Substitutions in a minibinder against a threonyl/alanyl tRNA synthetase SAD domain-containing protein

The target is the threonyl/alanyl tRNA synthetase SAD domain-containing protein from a Desulfobacteraceae bacterium.

Target sequence: MKAIDPHMHTAEHILNQTVVRFLGCERCFSAHIEKKKSKCDYRVAHAPHPDQIRAIENQVNRVIRDGLEVQTVILSRAEAVRQFNLQRLPADAGDTIRIIRIGDYDACPCIGDHVTNTHALGTFRITSWDVTGDVLRIRFKLQRPVSAPRNPLDN

Starting binder: GISEREFYDYIDDRVDELAERRGLSFDEARERKAAIMRRAARRLRDPFPGGRKLSDEEMERAFREAAQ

The two are predicted to dock like this:
Amino acid sequence: MKAIDPHMHTAEHILNQTVVRFLGCERCFSAHIEKKKSKCDYRVAHAPHPDQIRAIENQVNRVIRDGLEVQTVILSRAEAVRQFNLQRLPADAGDTIRIIRIGDYDACPCIGDHVTNTHALGTFRITSWDVTGDVLRIRFKLQRPVSAPRNPLDN
Amino acid sequence: GISEREFYDYIDDRVDELAERRGLSFDEARERKAAIMRRAARRLRDPFPGGRKLSDEEMERAFREAAQ
Repeated sequence: MKAIDPHMHTAEHILNQTVVRFLGCERCFSAHIEKKKSKCDYRVAHAPHPDQIRAIENQVNRVIRDGLEVQTVILSRAEAVRQFNLQRLPADAGDTIRIIRIGDYDACPCIGDHVTNTHALGTFRITSWDVTGDVLRIRFKLQRPVSAPRNPLDN
Repeated sequence: GISEREFYDYIDDRVDELAERRGLSFDEARERKAAIMRRAARRLRDPFPGGRKLSDEEMERAFREAAQ
């Protein structure tokens, strides 16, 4: 199994929190994260209006431009159970739980690599979306910035 | 065969390929994808009320019809 691309993986987390906030649904129940293009599936009660999808795209890009720190926080299982749904973690997760925090915007249990700051993601673009039954699929990619980032730490 | 959702993945890829060859902007490509998916949904759901899978031949035909 190939290692997950850290840039797309972090973008997925930002997207998930944004979809939850804007549409009021649960986080994605299925995600296919690949370097070139990724997709996430959400259970929705109603098809979103296209303006909502545009607003989601815009908000993800605002979070990226805000340059939020991405941190790994280790919690005991007891602490993590109080704050998070641990159902999606591997059966052998053990007594400590890795939490990926993206500034104050998102925090979720996660295994896999991430960037250290959201400004490294470039520009987020939703390539297409559809609703089939009660499932919204959002397809997305990251575009590298034309200009180099000015933050010296990002070189 | 592929599912309706997988067919929409195919539309996304095929229009991106077309956009690269013809120099369409990202926004133009995205508008075309939306239009093609809407037309495809109308055609596919009528003959696929239970969500059956498409063969490769059905997929290509449905794309061509929806893209016209």

All structures and outcomes here are computed, so every statement about binding is a prediction from a modeled interface, not a measurement.

The first variant, Y8N with R30E, gives essentially no predicted change, and the starting design remains the incumbent. In binder helix 1, N8 still rests against target D130, as the tyrosine did, and adds a hydrogen bond to it. In helix 2, R30 had a salt bridge to target E57 and a hydrogen bond to the I126 backbone, but sat near the like-charged R125. E30 gives these up and faces a like charge in E57, while binder D27 loses its bridge to R125. The new hydrogen bond and relief from R125 may offset those costs.

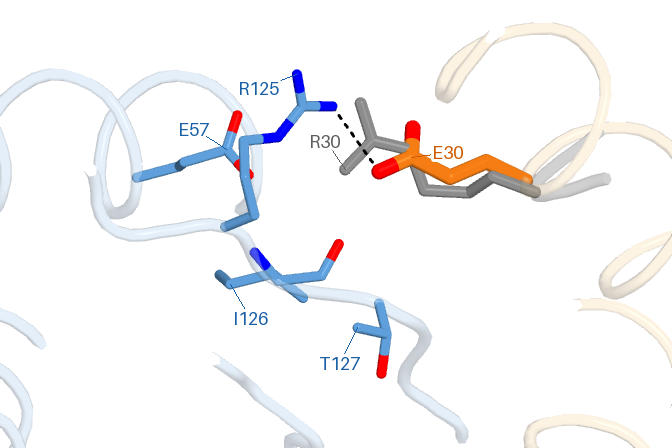
R30E beside target E57, R125, I126 and T127, with the old side chain gray, the new one orange and target residues blue. In every panel, a dashed line is a polar contact in that particular model; the discussion ignores those that don't recur across predictions.

E4Q with L18E, both in helix 1, brings a predicted gain and becomes the incumbent. Q4 lies against target T132 just as the glutamate did, position 18 has no lasting target contact in either form, and binder D9 stops packing against target K39. The contacts don't explain the gain or show which substitution supplies it.

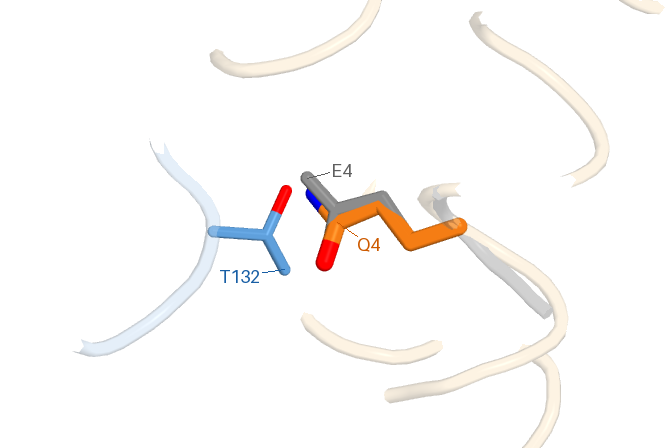
E4Q next to target T132.

Combining Y8N, F26I and K33N produces a large predicted loss. N8 stays against target D130. In helix 2, the F26 ring covered target R125, I126, T127 and K141, whereas isoleucine leaves I126 and T127 and touches Q143. N33 drops the lysine's hydrogen bond to the T127 backbone. Binder D12 also loses its bond to T127 and its packing on target K37, and binder R5 comes off R137. New salt bridges, from D12 to target R139 and binder D16 to K141, evidently don't compensate. Since Y8N was tolerated earlier, I suspect the loosened grip around T127.

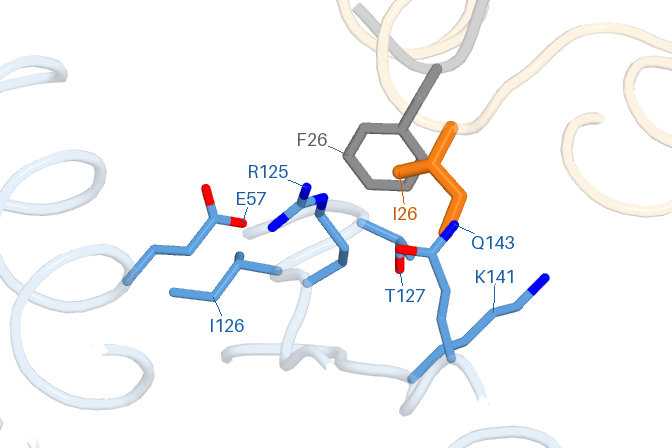
F26I among target E57, R125, I126, T127, K141 and Q143.

R30F plus K33A also gives a large predicted loss, with no reliable placement of the binder. Neither phenylalanine nor alanine can donate the side-chain hydrogen bonds that R30 and K33 made to the backbone of target I126 and T127. The bond from position 30 was dispensable in the first variant, so the trouble may be losing K33's, or setting a nonpolar ring among charges.

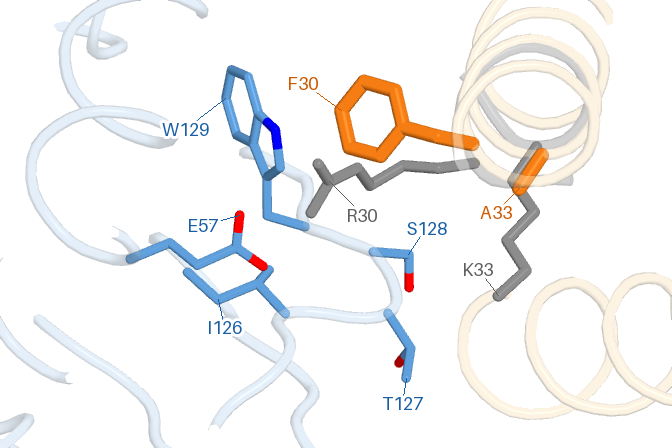
R30F and K33A, overlaid on the incumbent's pose, with target E57, I126, T127, S128 and W129.

With D9L and D13V, the predicted loss is large and the binding arrangement becomes uncertain. In the incumbent, D9 forms salt bridges with target K39, R137 and R139, and D13, one helical turn along, pairs with K37. Hydrophobic replacements would leave this basic patch short of counter-charges, a plausible cause of the loss.

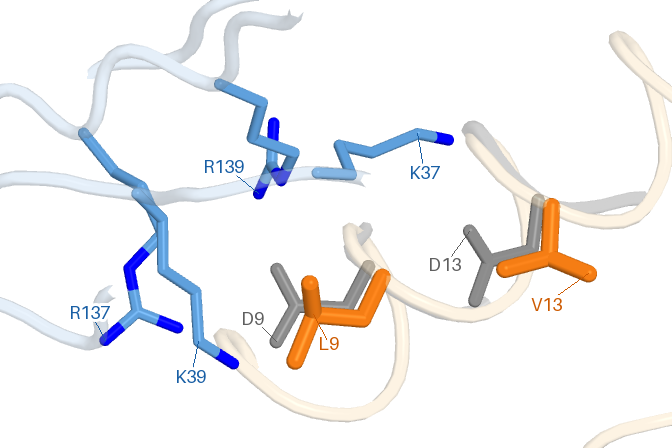
D9L and D13V superimposed on the incumbent's pose, near target K37, K39, R137 and R139.

Next come D9E, F26Y and K33M, for a large predicted loss and no trustworthy complex to inspect. Glutamate keeps the charge that D9 offers the basic patch, but reaches farther. Tyrosine adds a hydroxyl to the ring lying on the target's R125 to T127 stretch, and methionine lacks the amine that bonded to the T127 backbone. These mild-looking changes can't be separated here.

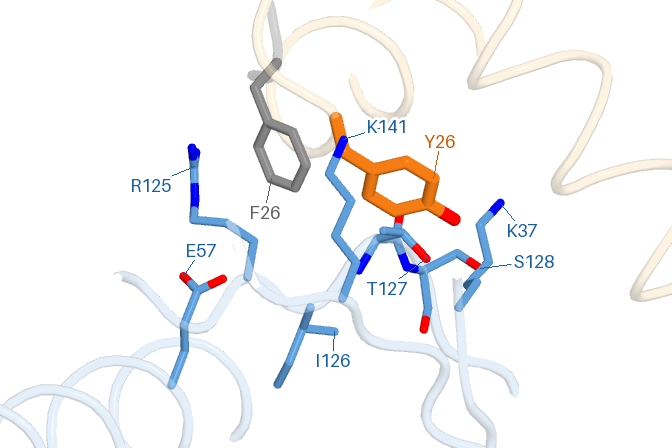
F26Y placed on the incumbent's pose, with target K37, E57, R125, I126, T127, S128 and K141.

A large predicted loss follows from D16Y with R30H, and the binder finds no convincing position. D16 was one of the helix 1 acids paired with target K37, a salt bridge tyrosine cannot make. Histidine is shorter than arginine and mostly neutral, so it probably cannot reproduce R30's links to target E57 and I126. Either substitution could be responsible.

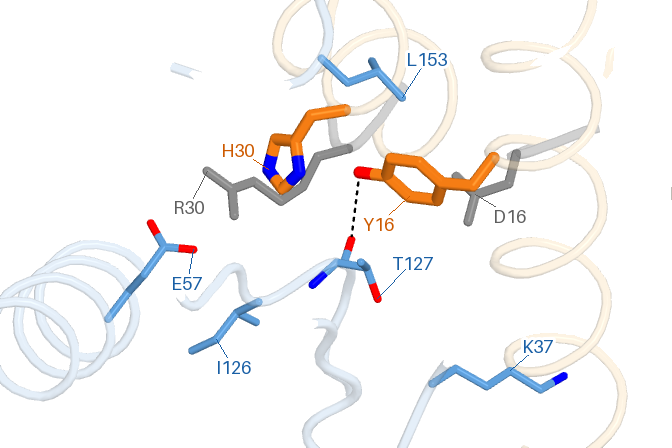
R30H and D16Y with target K37, E57, I126, T127 and L153.

R5S, D9Y and D13Q together lead to a large predicted loss, again without a dependable docking. R5 packed against target R137 despite their shared charge, and serine would remove both that repulsion and the packing. The other substitutions neutralize the acids facing target K37, K39, R137 and R139. Keeping position 13 polar doesn't rescue the design, which suggests that charge matters on this face.

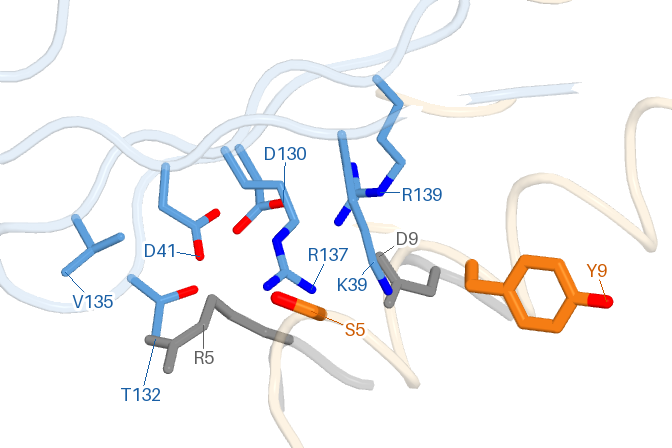
R5S and D9Y overlaid on the incumbent's pose, beside target K39, D41, D130, T132, V135, R137 and R139.

For R5K, R30Y and K33M, the result is a large predicted loss with the complex left unresolved. Lysine preserves the charge R5 held beside target R137. The helix 2 pair repeats an earlier pattern, with a ring replacing the arginine that reached target E57 and a nonpolar side chain replacing the lysine that bonded to T127. That pair is the likelier cause, though R5K isn't cleared.

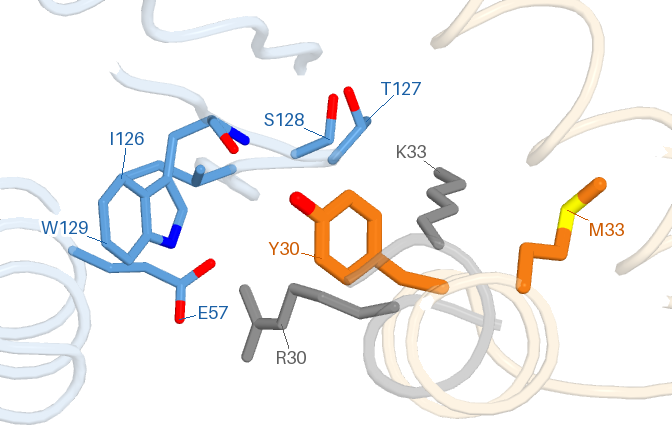
R30Y and K33M set on the incumbent's pose, with target E57, I126, T127, S128 and W129.

Q4N with F26A comes out as a predicted loss. Both side chains shrink: N4 only grazes target T132, and A26 merely brushes R125 where the phenyl ring extended across to K141. Binder D27 also loses its salt bridge to R125. Uncovering the surface beneath the ring is probably the greater cost.

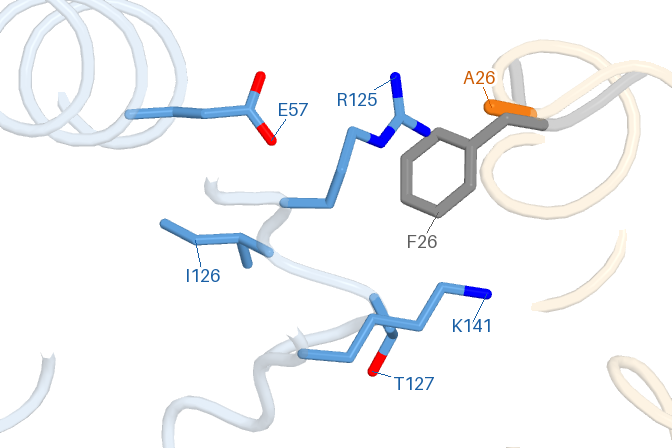
F26A with target E57, R125, I126, T127 and K141.

Substituting D12E, F26W and M37H yields a large predicted loss. E12 retains the aspartate's salt bridge to target K37 and hydrogen bonds to T127 and S128, but no longer packs on S128. W26 contacts T127 and K141 while leaving R125 and I126, and the bridge from binder D27 to R125 disappears. In helix 2, binder M37 only skimmed the target, and histidine there adds a hydrogen bond to the W129 backbone. A poorly seated tryptophan may outweigh that bond, though the longer acid could contribute.

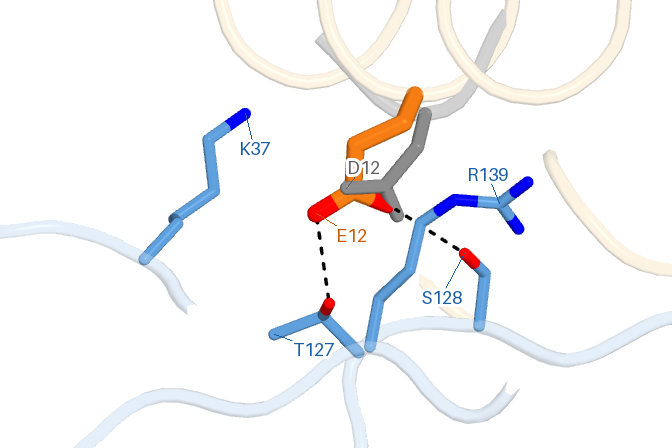
D12E beside target K37, T127, S128 and R139.

D9E with M37I leaves the prediction about level, so the incumbent stays. E9 keeps the salt bridges to target K39, R137 and R139, and I37 skims the target as methionine did. Binder R30 and K33 gain packing on T127 and S128 respectively, while binder R5 and D12 shed some contacts. Either acid seems to serve at position 9, which points toward F26Y or K33M in the earlier loss involving D9E.

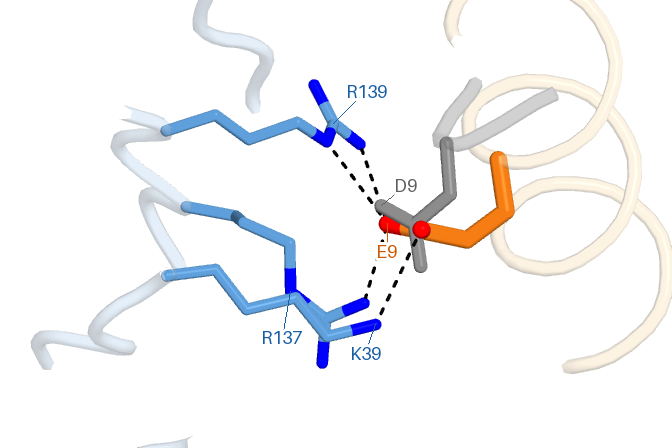
D9E facing target K39, R137 and R139.

P47A, P49Q and D56R deliver a predicted gain, and this variant takes over as the incumbent, retaining E4Q and L18E. Positions 47 and 49 in helix 2 and 56 in helix 3 make no persistent target contact before or after, so contacts offer no explanation. Proline lacks the backbone NH used in helical hydrogen bonding, and replacing it might steady the binder's fold, but that is conjecture.

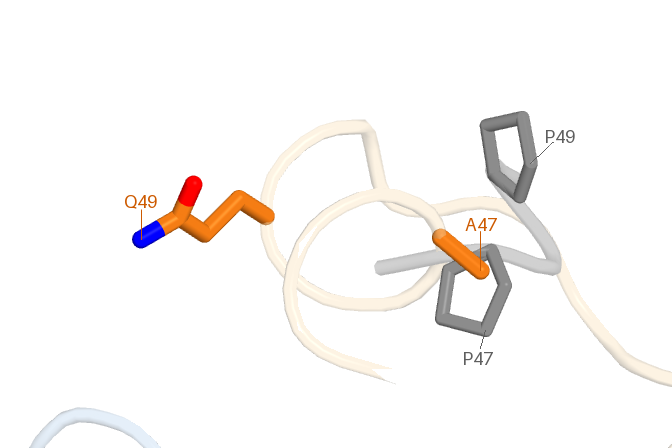
P47A and P49Q, with no target residue near enough to draw.

Against this incumbent, D13H, K33D and M37L register a predicted loss. H13 gives up the salt bridge to target K37. D33 removes the lysine's like-charge encounter with K37, but also its hydrogen bond to the T127 backbone, and now hardly reaches the target. L37 stays as peripheral as the methionine, and binder D27 loses R125. The missing polar links seem to cost more than the charge reversal returns.

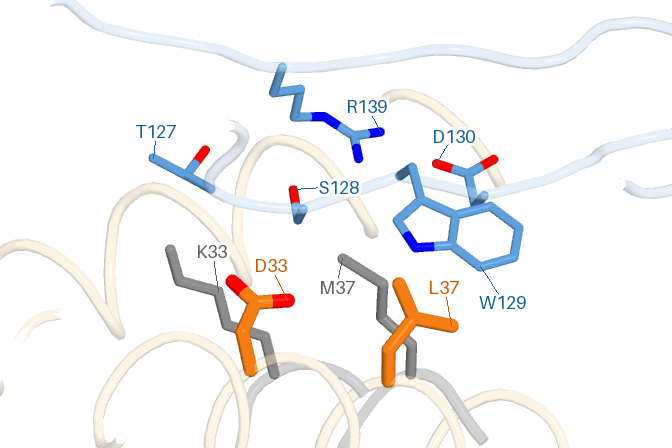
K33D and M37L near target T127, S128, W129, D130 and R139.

Q4N, Y8F and D9F add up to a large predicted loss, with no credible binding geometry. Asparagine shortens the side chain touching target T132, and F8 removes the hydroxyl from the ring against D130. F9 cannot form the salt bridges to K39, R137 and R139, making it my main suspect, since leucine and tyrosine there also accompanied large losses.

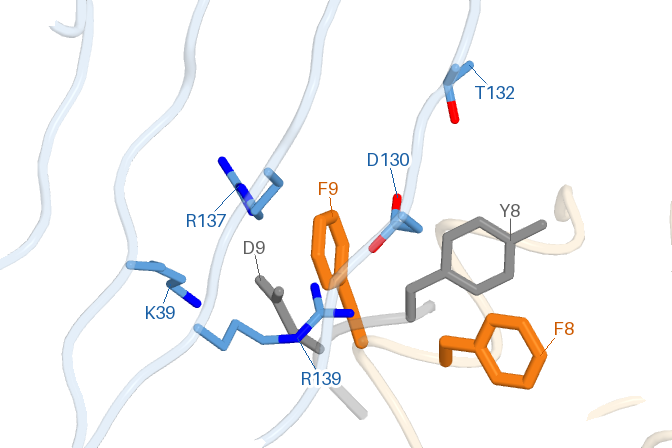
D9F and Y8F with target K39, D130, T132, R137 and R139.

R42E with M59A makes little predicted difference and is not carried forward. These positions, in helices 2 and 3, have no sustained contact with the target in either design, which may be why a charge reversal and a truncation are tolerated.

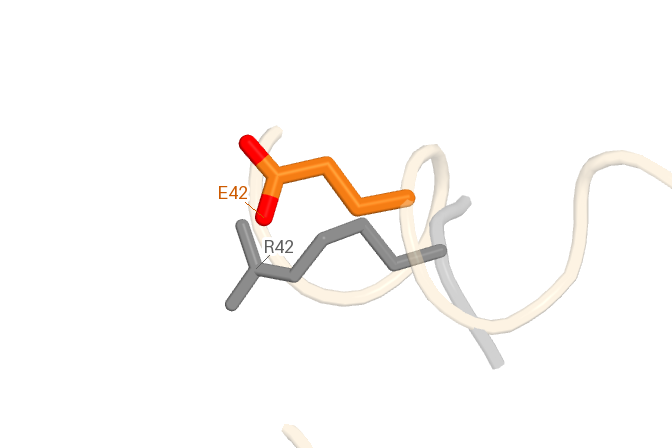
R42E, with no target residue within drawing range.

D12F with F26Y results in a large predicted loss and an undetermined placement. D12 paired with target K37, hydrogen-bonded to T127 and S128, and packed against R139. Phenylalanine can make none of those polar links. Tyrosine again adds a hydroxyl to the ring over target R125 to T127, so the blame can't be assigned to one substitution.

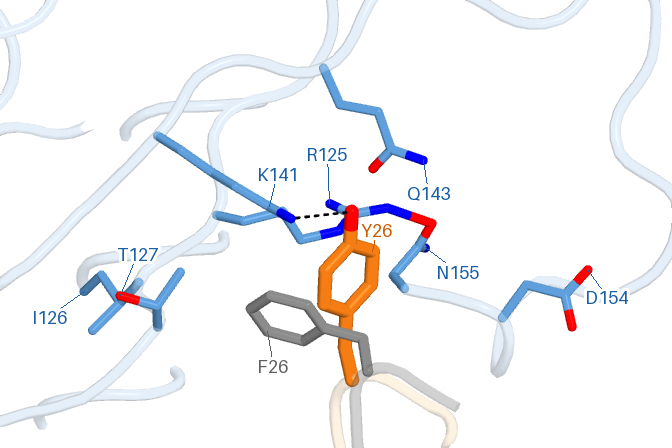
F26Y with target R125, I126, T127, K141, Q143, D154 and N155.

The best design overall carries E4Q, L18E, P47A, P49Q and D56R. It shows a large predicted gain over the start, with a confidently modeled interface.

Final binder: GISQREFYDYIDDRVDEEAERRGLSFDEARERKAAIMRRAARRLRDAFQGGRKLSREEMERAFREAAQ

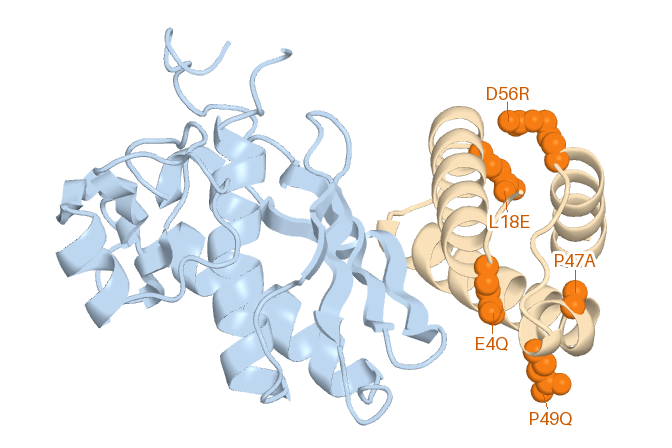
The whole final complex, with the target pale blue, the binder pale orange and side chains that differ from the start as orange spheres.

For this target, the predictions favor an acidic face on binder helix 1: aspartate or glutamate at 9 for target K39, R137 and R139, and aspartates at 12, 13 and 16 around K37, with D12 also bonding to T127 and S128. Binder Q4, R5 and Y8 pack along target T132, V135, R137 and D130, and asparagine at 8 can be tolerated. On helix 2, they favor phenylalanine at 26 over target R125 to T127 and K141, D27 paired with R125, and lysine at 33 reaching the T127 backbone. R30 links to target E57 and I126, though a variant with glutamate there held level.

The predictions disfavor neutralizing the helix 1 acids, replacing F26 or K33, and putting a ring at 30, with the caveat that each was tested alongside other substitutions. Both predicted gains kept the charged and aromatic core intact and changed residues at its edge or away from the target.